Client: A tryptophan in a target loop, next to a helix, marks this site on an OmpA-like domain-containing protein from Gammaproteobacteria.

Target: MNSFHGVLEEIRIEGHTSSIWVGASEEDAYFFNMKLSQDRTNAVLTYVHFTEDDSDMRKWIRKNVAAAGYSSSRLILTKDGLEDRERSRRVDFKVVTNAETQIRKILTE

Starting nanobody: QVQLQESGGGLVQAGGSLRLSCAASGSINDNDMITWYRQAPGKQREWVATMPTPTTIRYASSVEGRFTLSRDNAKNTVYLQMNSLKPEDTAVYYCNLHRLFDEYWGQGTQVTVSS

A model of the two together, with the target as the first chain:
Amino acid sequence: MNSFHGVLEEIRIEGHTSSIWVGASEEDAYFFNMKLSQDRTNAVLTYVHFTEDDSDMRKWIRKNVAAAGYSSSRLILTKDGLEDRERSRRVDFKVVTNAETQIRKILTE
Amino acid sequence: QVQLQESGGGLVQAGGSLRLSCAASGSINDNDMITWYRQAPGKQREWVATMPTPTTIRYASSVEGRFTLSRDNAKNTVYLQMNSLKPEDTAVYYCNLHRLFDEYWGQGTQVTVSS
């Protein structure tokens, strides 16, 4: 558990939406969905933090966990390359590591 | 759960005004995103305006300058002030609330604008 500290850059709670806000312009839809995705990830982070009883774990969460809204910038597509609206609407937990550096080391060895 | 109920619709002559109300059965929070839609018979539902925050409002171009969206969180009510009404504003008007992972709809109120 503690050995993972040296590799971990952050844990990111990511909020994602579809591209649609029915009837709104593309630009308005993006920013309505941006606010929605940000509110969702803030709510999830708040819940995770205050559900934890251990003060050291709470400090770790504040240091290492980020919440980010992505709006519709990271759509999931169907096999035909069209937007999959249901799958695009999601909250993900992403472990961000220095994996690129370690992958490069492997490839150059 | 939140239940939404629209009121204030009716018959009005072109150039007139109406104020629609959307009453929520519970508290309206500052982070609730409020939208009005309208639907004329045989047409697709049309976006009218969205209030993503208490201080930010976006309107459809067809109503901008004529309609004003506001909220009174103390009364758990949202308002749509409609001025300079036109026959093409005739529709059933729906209130919508997005709260995090939930979406709530009202039953709608009829607005009829006679020429």

Consultant: That is the target's Trp21, numbering each chain sequentially rather than by an antibody scheme. Every structure and change in binding here is predicted, not measured.

Client: Binder Asn31 makes a backbone hydrogen bond to target Lys35, while binder Thr50 hydrogen-bonds to Trp21 and lies against it and target Phe32. Does N31R/T50F reduce predicted binding?

Consultant: Yes, it reduces it. No reliable pose emerges, so contacts cannot explain why.

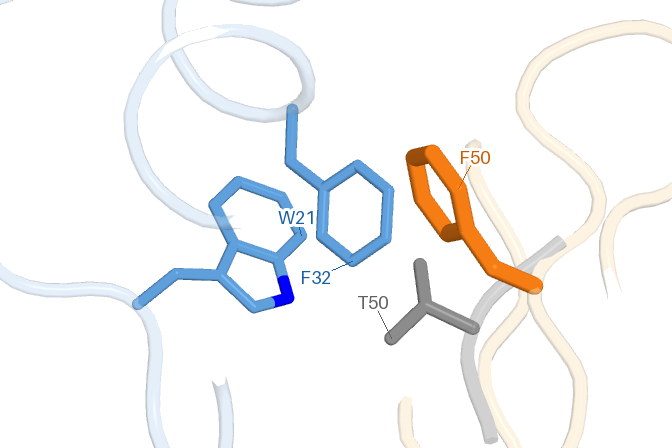
T50F beside Trp21 and Phe32, with the old side chain gray, the new one orange and target residues blue. Only one of the repeated predictions is pictured each time, with dashes for its possible hydrogen bonds; only those that persist from model to model count as bonds in the text.

Client: Binder Leu100 touches target Asp39, Arg40 and Ala43. Is N31D/L100I, which also replaces that asparagine, predicted to bind more strongly?

Consultant: No, it appears weaker. Both positions keep their contacts, but Asp31 sits near target Asp39, suggesting charge repulsion. Binder Phe101 also loses target Val91, and Thr50 packs less against Trp21.

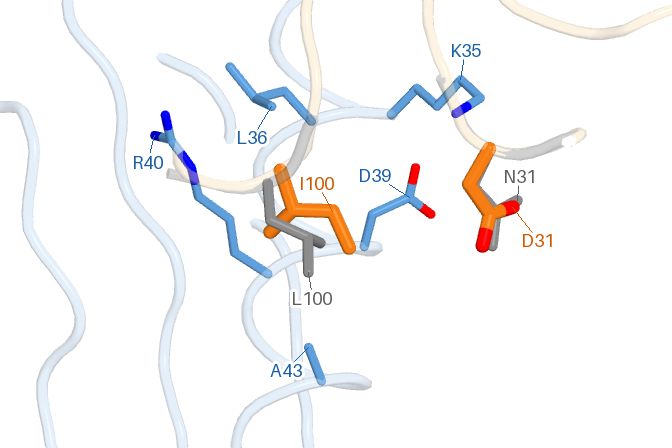
N31D/L100I with target Lys35, Asp39, Arg40 and Ala43.

Client: Binder Ile57 has no lasting contact, and Phe101 rests on target Arg40 and Val91. Is I57P/F101D better, worse or the same for predicted binding?

Consultant: Much worse, with no dependable pose. Losing the aromatic ring or distorting CDR2 with proline could each be responsible.

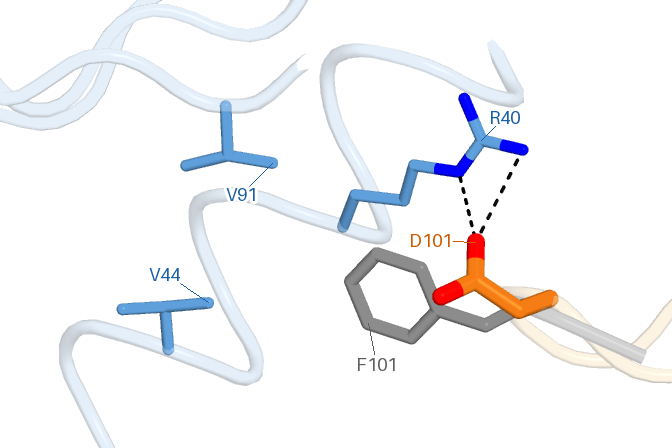
F101D with target Arg40, Val44 and Val91.

Client: T55D/F101W replaces that same phenylalanine and a binder threonine with no regular contact. Rate it positive, negative or null for predicted affinity.

Consultant: Positive, most likely, and it becomes the working design. Trp101 lies against target Arg40 and Val44, while Asp55 makes no stable contact. The larger ring may cover this greasy patch better, though the mutations are not separated.

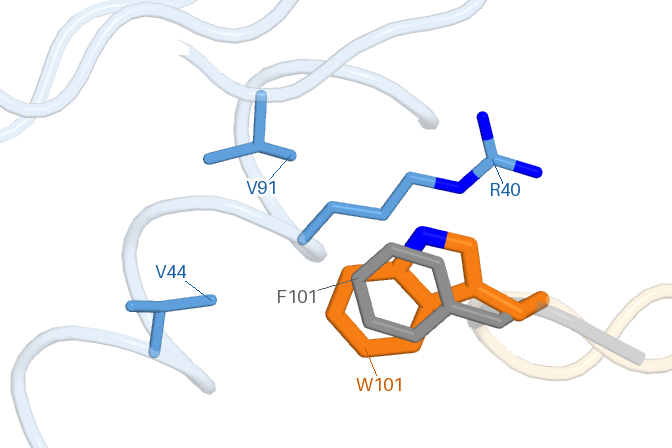
F101W with target Arg40, Val44 and Val91.

Client: Binder Pro52 touches target Phe32 and bonds through its backbone to Lys35. Binder Arg58 touches Phe32 and forms a salt bridge with target Asp28. Does P52L/R58Y bind less well than the working design?

Consultant: Yes, far less well in the prediction. Leu52 keeps its contacts and adds packing on Lys35, but Tyr58 retains only Phe32. The lost salt bridge plausibly contributes.

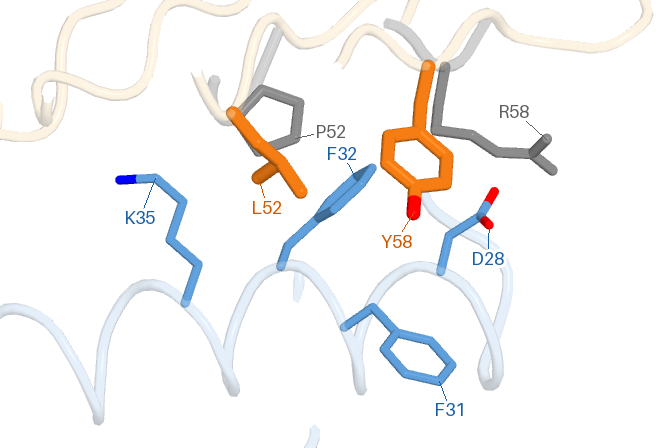
P52L/R58Y with target Asp28, Phe32 and Lys35.

Client: In the computational model, does N31F, at the binder's backbone bond to target Lys35, tighten or loosen the complex?

Consultant: It loosens it. Phe31 only grazes target Lys35 and Asp39, and the bond disappears. A hydrophobic ring probably suits these charged neighbours poorly.

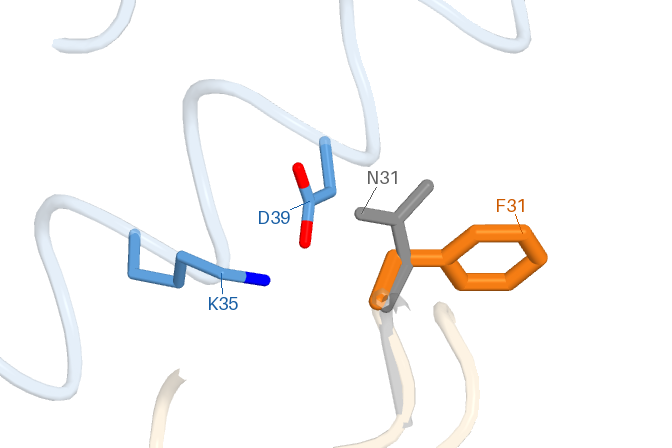
N31F with target Lys35 and Asp39.

Client: Binder Thr53 leans on target Lys35. Does T53N reduce predicted binding?

Consultant: No, binding holds, and the working design stays. Asn53 hardly reaches Lys35, so that packing seems dispensable.

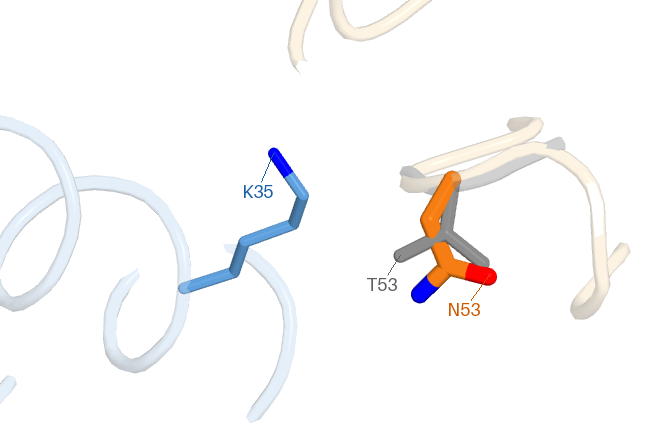
T53N with target Lys35.

Client: Is T53N/L100I, also changing the leucine on target Asp39, Arg40 and Ala43, predicted to bind more strongly?

Consultant: No, it appears much weaker. Ile100 loses Ala43, and binder Met33 loses target Leu36. Since T53N alone is neutral, isoleucine is the likely cause, perhaps because branching near the backbone fits badly against the helix.

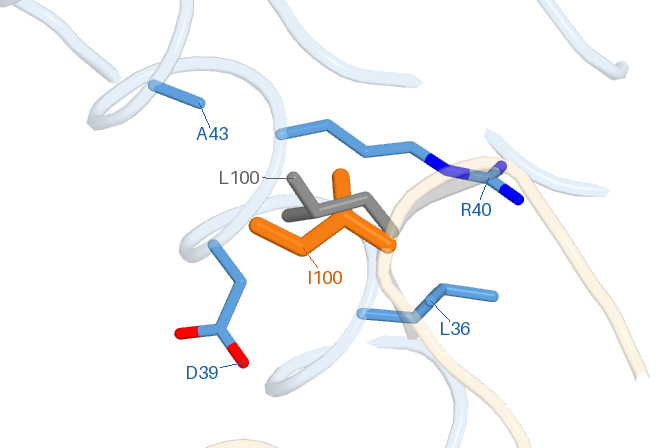
L100I with target Leu36, Asp39, Arg40 and Ala43.

Client: In the working design, Thr50 touches target Phe32 and His98 touches target Trp21. Is T50V/H98T better, worse or the same for predicted binding?

Consultant: Much worse. Val50 keeps Phe32, but Thr98 leaves Trp21 and merely brushes target Leu36, while Arg58 packs less against Asp28. Valine matches threonine's shape, so the missing hydroxyl may matter, but this pair cannot show that.

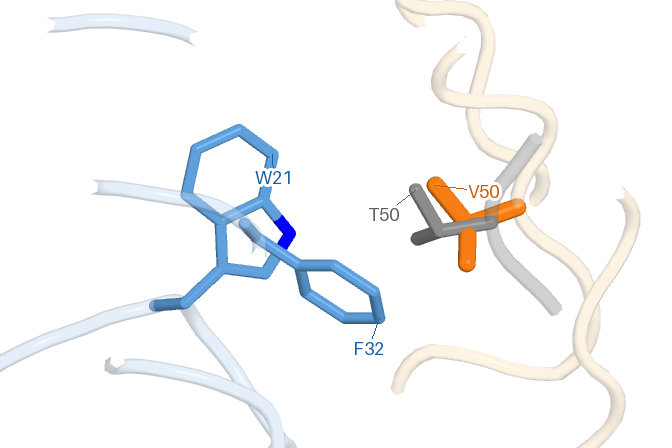
T50V with target Trp21 and Phe32.

Client: T53D/L100A replaces the threonine on target Lys35 and the leucine on Asp39, Arg40 and Ala43. How do you rate it for predicted affinity?

Consultant: Positive, most likely, and it is carried forward. Ala100 gives up Ala43 but keeps the others, including a backbone bond to Arg40. Asn31 gains hydrogen bonds to Lys35 and Asp39, and His98 reaches Leu36. Alanine may let the binder settle closer, and Asp53, though scarcely touching Lys35, may complement its charge. Neither is isolated.

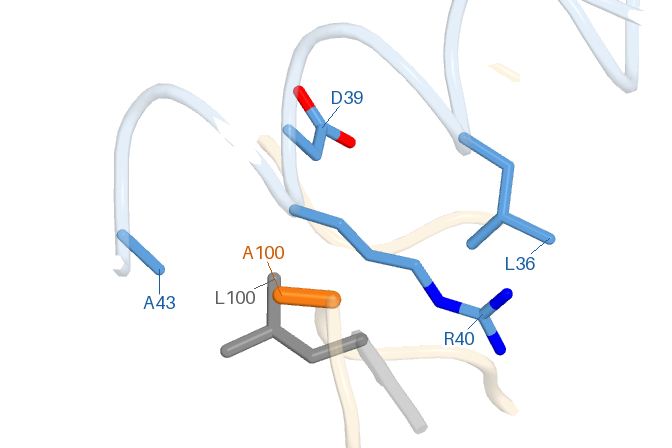
L100A with target Leu36, Asp39, Arg40 and Ala43.

Client: Binder Thr50 now hydrogen-bonds to target Trp21 and touches Phe32. Does T50Y bind less well than the working design?

Consultant: Yes, far less well, as modelled. Tyr50 keeps Phe32, but Trp21 bonds to binder Tyr37 instead. Asn31 loses its new bonds and Met33 loses Phe32, suggesting that the ring displaces the binder.

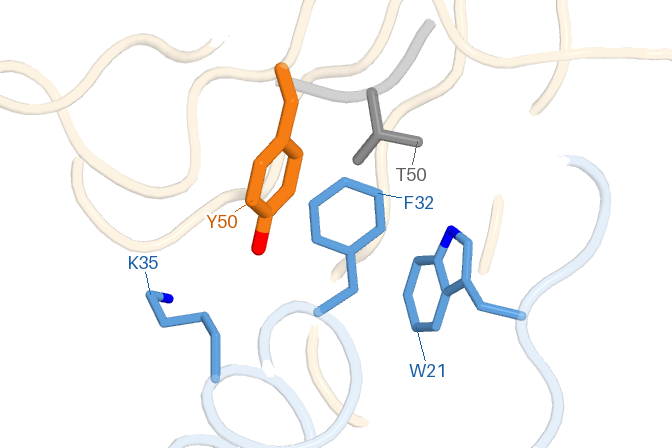
T50Y with target Trp21, Phe32 and Lys35.

Client: Does T50L, at that same threonine, tighten or loosen the modelled complex?

Consultant: It loosens it greatly. Leu50 touches Phe32, and Trp21 again switches to Tyr37. Pro52 and Arg58 lose packing on Phe32 and Asp28, respectively. The spot seems to need something small and polar.

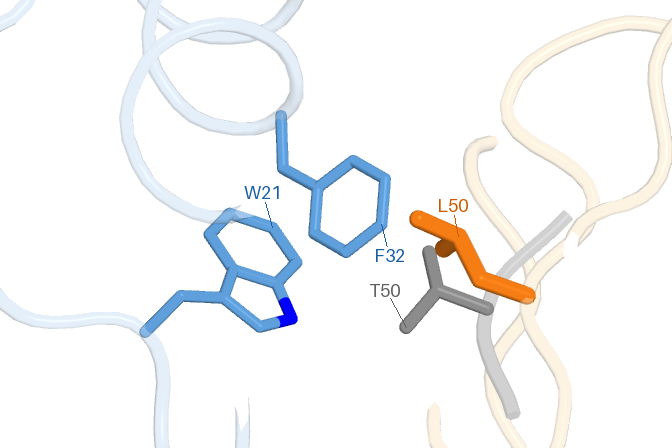
T50L with target Trp21 and Phe32.

Client: Binder Pro52 contacts target Phe32 and Lys35, and Asp53 just skims Lys35. Does P52I/D53S reduce predicted binding?

Consultant: Yes, sharply. Ile52 keeps Phe32 without the backbone bond to Lys35, and Ser53 has no lasting contact. Thr50's bond to Trp21 and Ala100's packing on Arg40 also go. A reshaped CDR2 or the lost charge could be responsible.

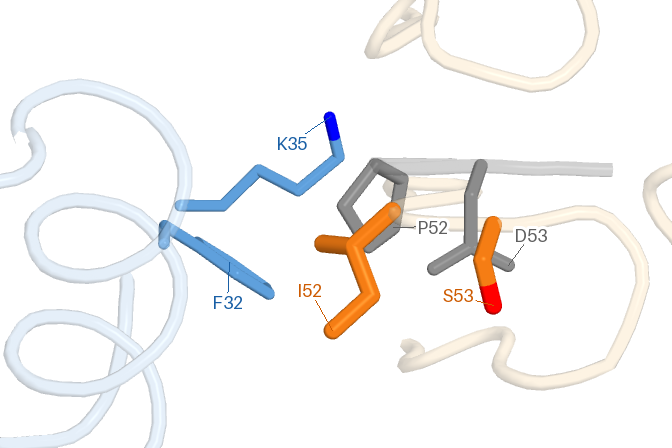
P52I/D53S with target Phe32 and Lys35.

Client: Binder His98 touches target Trp21 and Leu36. Is H98T alone predicted to bind more strongly?

Consultant: No, it appears comparable, and is not kept, with Thr98 only brushing Leu36. Histidine seems to add little, which points to T50V in the earlier pair, although the background differs.

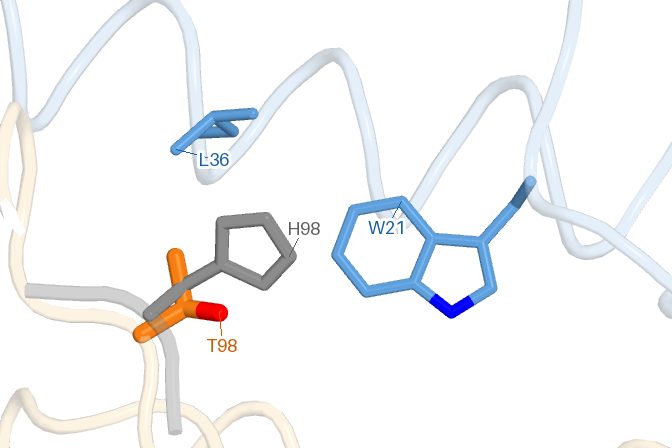
H98T with target Trp21 and Leu36.

Client: Is H98I, at that same histidine, better, worse or the same for predicted binding?

Consultant: Better, making it the working design. Ile98 touches only Trp21. A nonpolar side chain probably suits the indole ring better than histidine or threonine does.

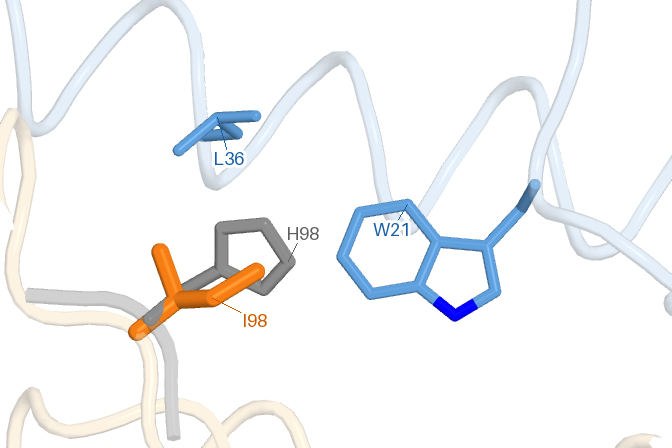
H98I with target Trp21 and Leu36.

Client: Binder Met33 nestles among target Trp21, Phe32, Lys35 and Leu36. How do you rate M33L for predicted affinity?

Consultant: Negative, most likely. Leu33 keeps only Trp21 and Lys35. Methionine's longer, flexible chain probably reaches where branched leucine cannot.

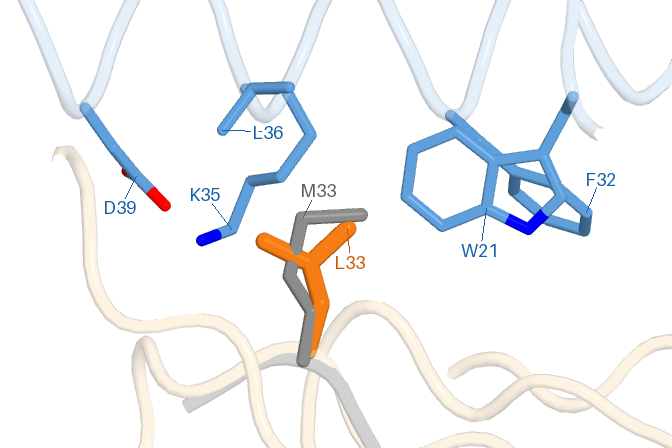
M33L with target Trp21, Phe32, Lys35 and Leu36.

Client: Binder Trp101 now covers target Arg40, Val44 and Val91 and hydrogen-bonds to Arg40's backbone. Does W101D bind less well than the working design?

Consultant: Yes, far less well in the prediction, and no credible pose remains. Aspartate might seem a partner for arginine, but this patch apparently wants a broad nonpolar surface.

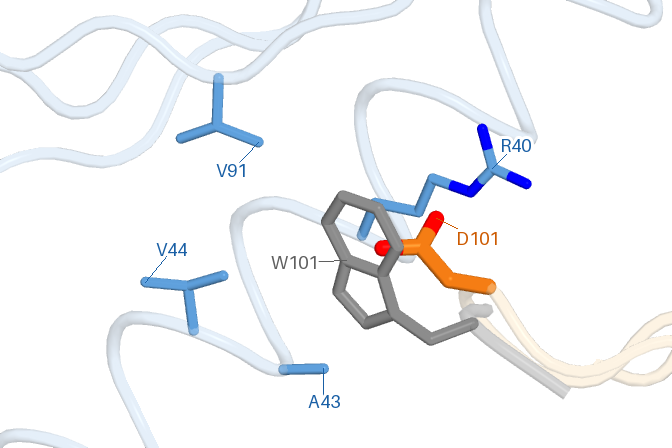
W101D laid onto the earlier design's pose, with target Arg40, Val44 and Val91.

Client: Binder Thr35 grazes target Trp21, while Thr50 bonds to it and touches Phe32. Does T35P/T50W tighten or loosen the modelled complex?

Consultant: It loosens it greatly. Pro35 makes no stable contact, Trp50 lies on Phe32 and Lys35, and Trp21 bonds to Tyr37. Met33 loses Trp21 and Phe32, and binder Trp47 loses target Gly23. Crowding at position 50 is plausible, though proline may also disturb the fold.

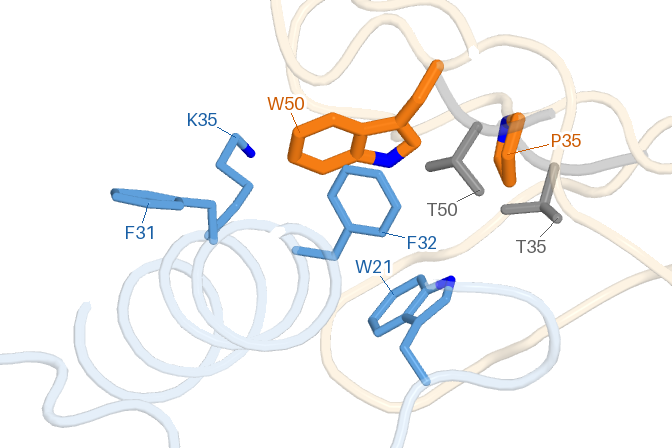
T35P/T50W with target Trp21, Phe32 and Lys35.

Client: Binder Pro52 still touches target Phe32 and bonds to Lys35. Does P52L alone reduce predicted binding?

Consultant: Yes, it reduces it. Leu52 touches both, but its backbone bond and Thr50's bond to Trp21 are lost. Proline probably holds CDR2 in shape.

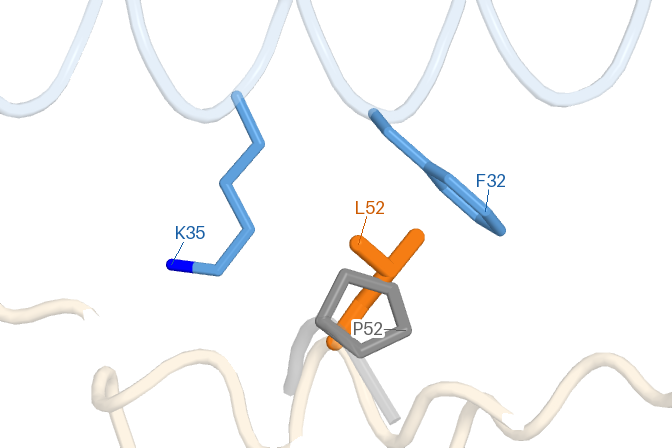
P52L with target Phe32 and Lys35.

Client: Which design is best overall?

Consultant: The one carrying T53D/T55D/H98I/L100A/F101W, predicted to bind far better than the start, with a confidently modelled interface.

Final sequence: QVQLQESGGGLVQAGGSLRLSCAASGSINDNDMITWYRQAPGKQREWVATMPDPDTIRYASSVEGRFTLSRDNAKNTVYLQMNSLKPEDTAVYYCNLIRAWDEYWGQGTQVTVSS

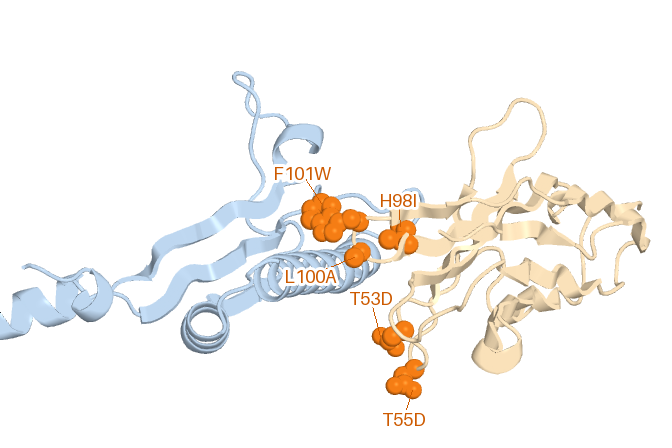
The final complex, target pale blue and binder pale orange, with side chains that differ from the start as orange spheres.

Client: What does this target want from a binder?

Consultant: Around its Trp21 and Phe32, the predictions favor flexible Met33, small hydrogen-bonding Thr50, rigid Pro52 and nonpolar Ile98, with framework Trp47 alongside. They favor Arg58 paired with target Asp28, and neutral, polar Asn31 beside target Lys35. Further along the helix, they favor a small residue at binder position 100 and a large aromatic at 101, over target Arg40, Val44 and Val91. Asp53 and Asp55 come along without separate evidence. The predictions argue against bulky or hydrophobic replacements at binder positions 31 and 50, replacing Pro52, leucine at 33, isoleucine at 100 and aspartate at 101.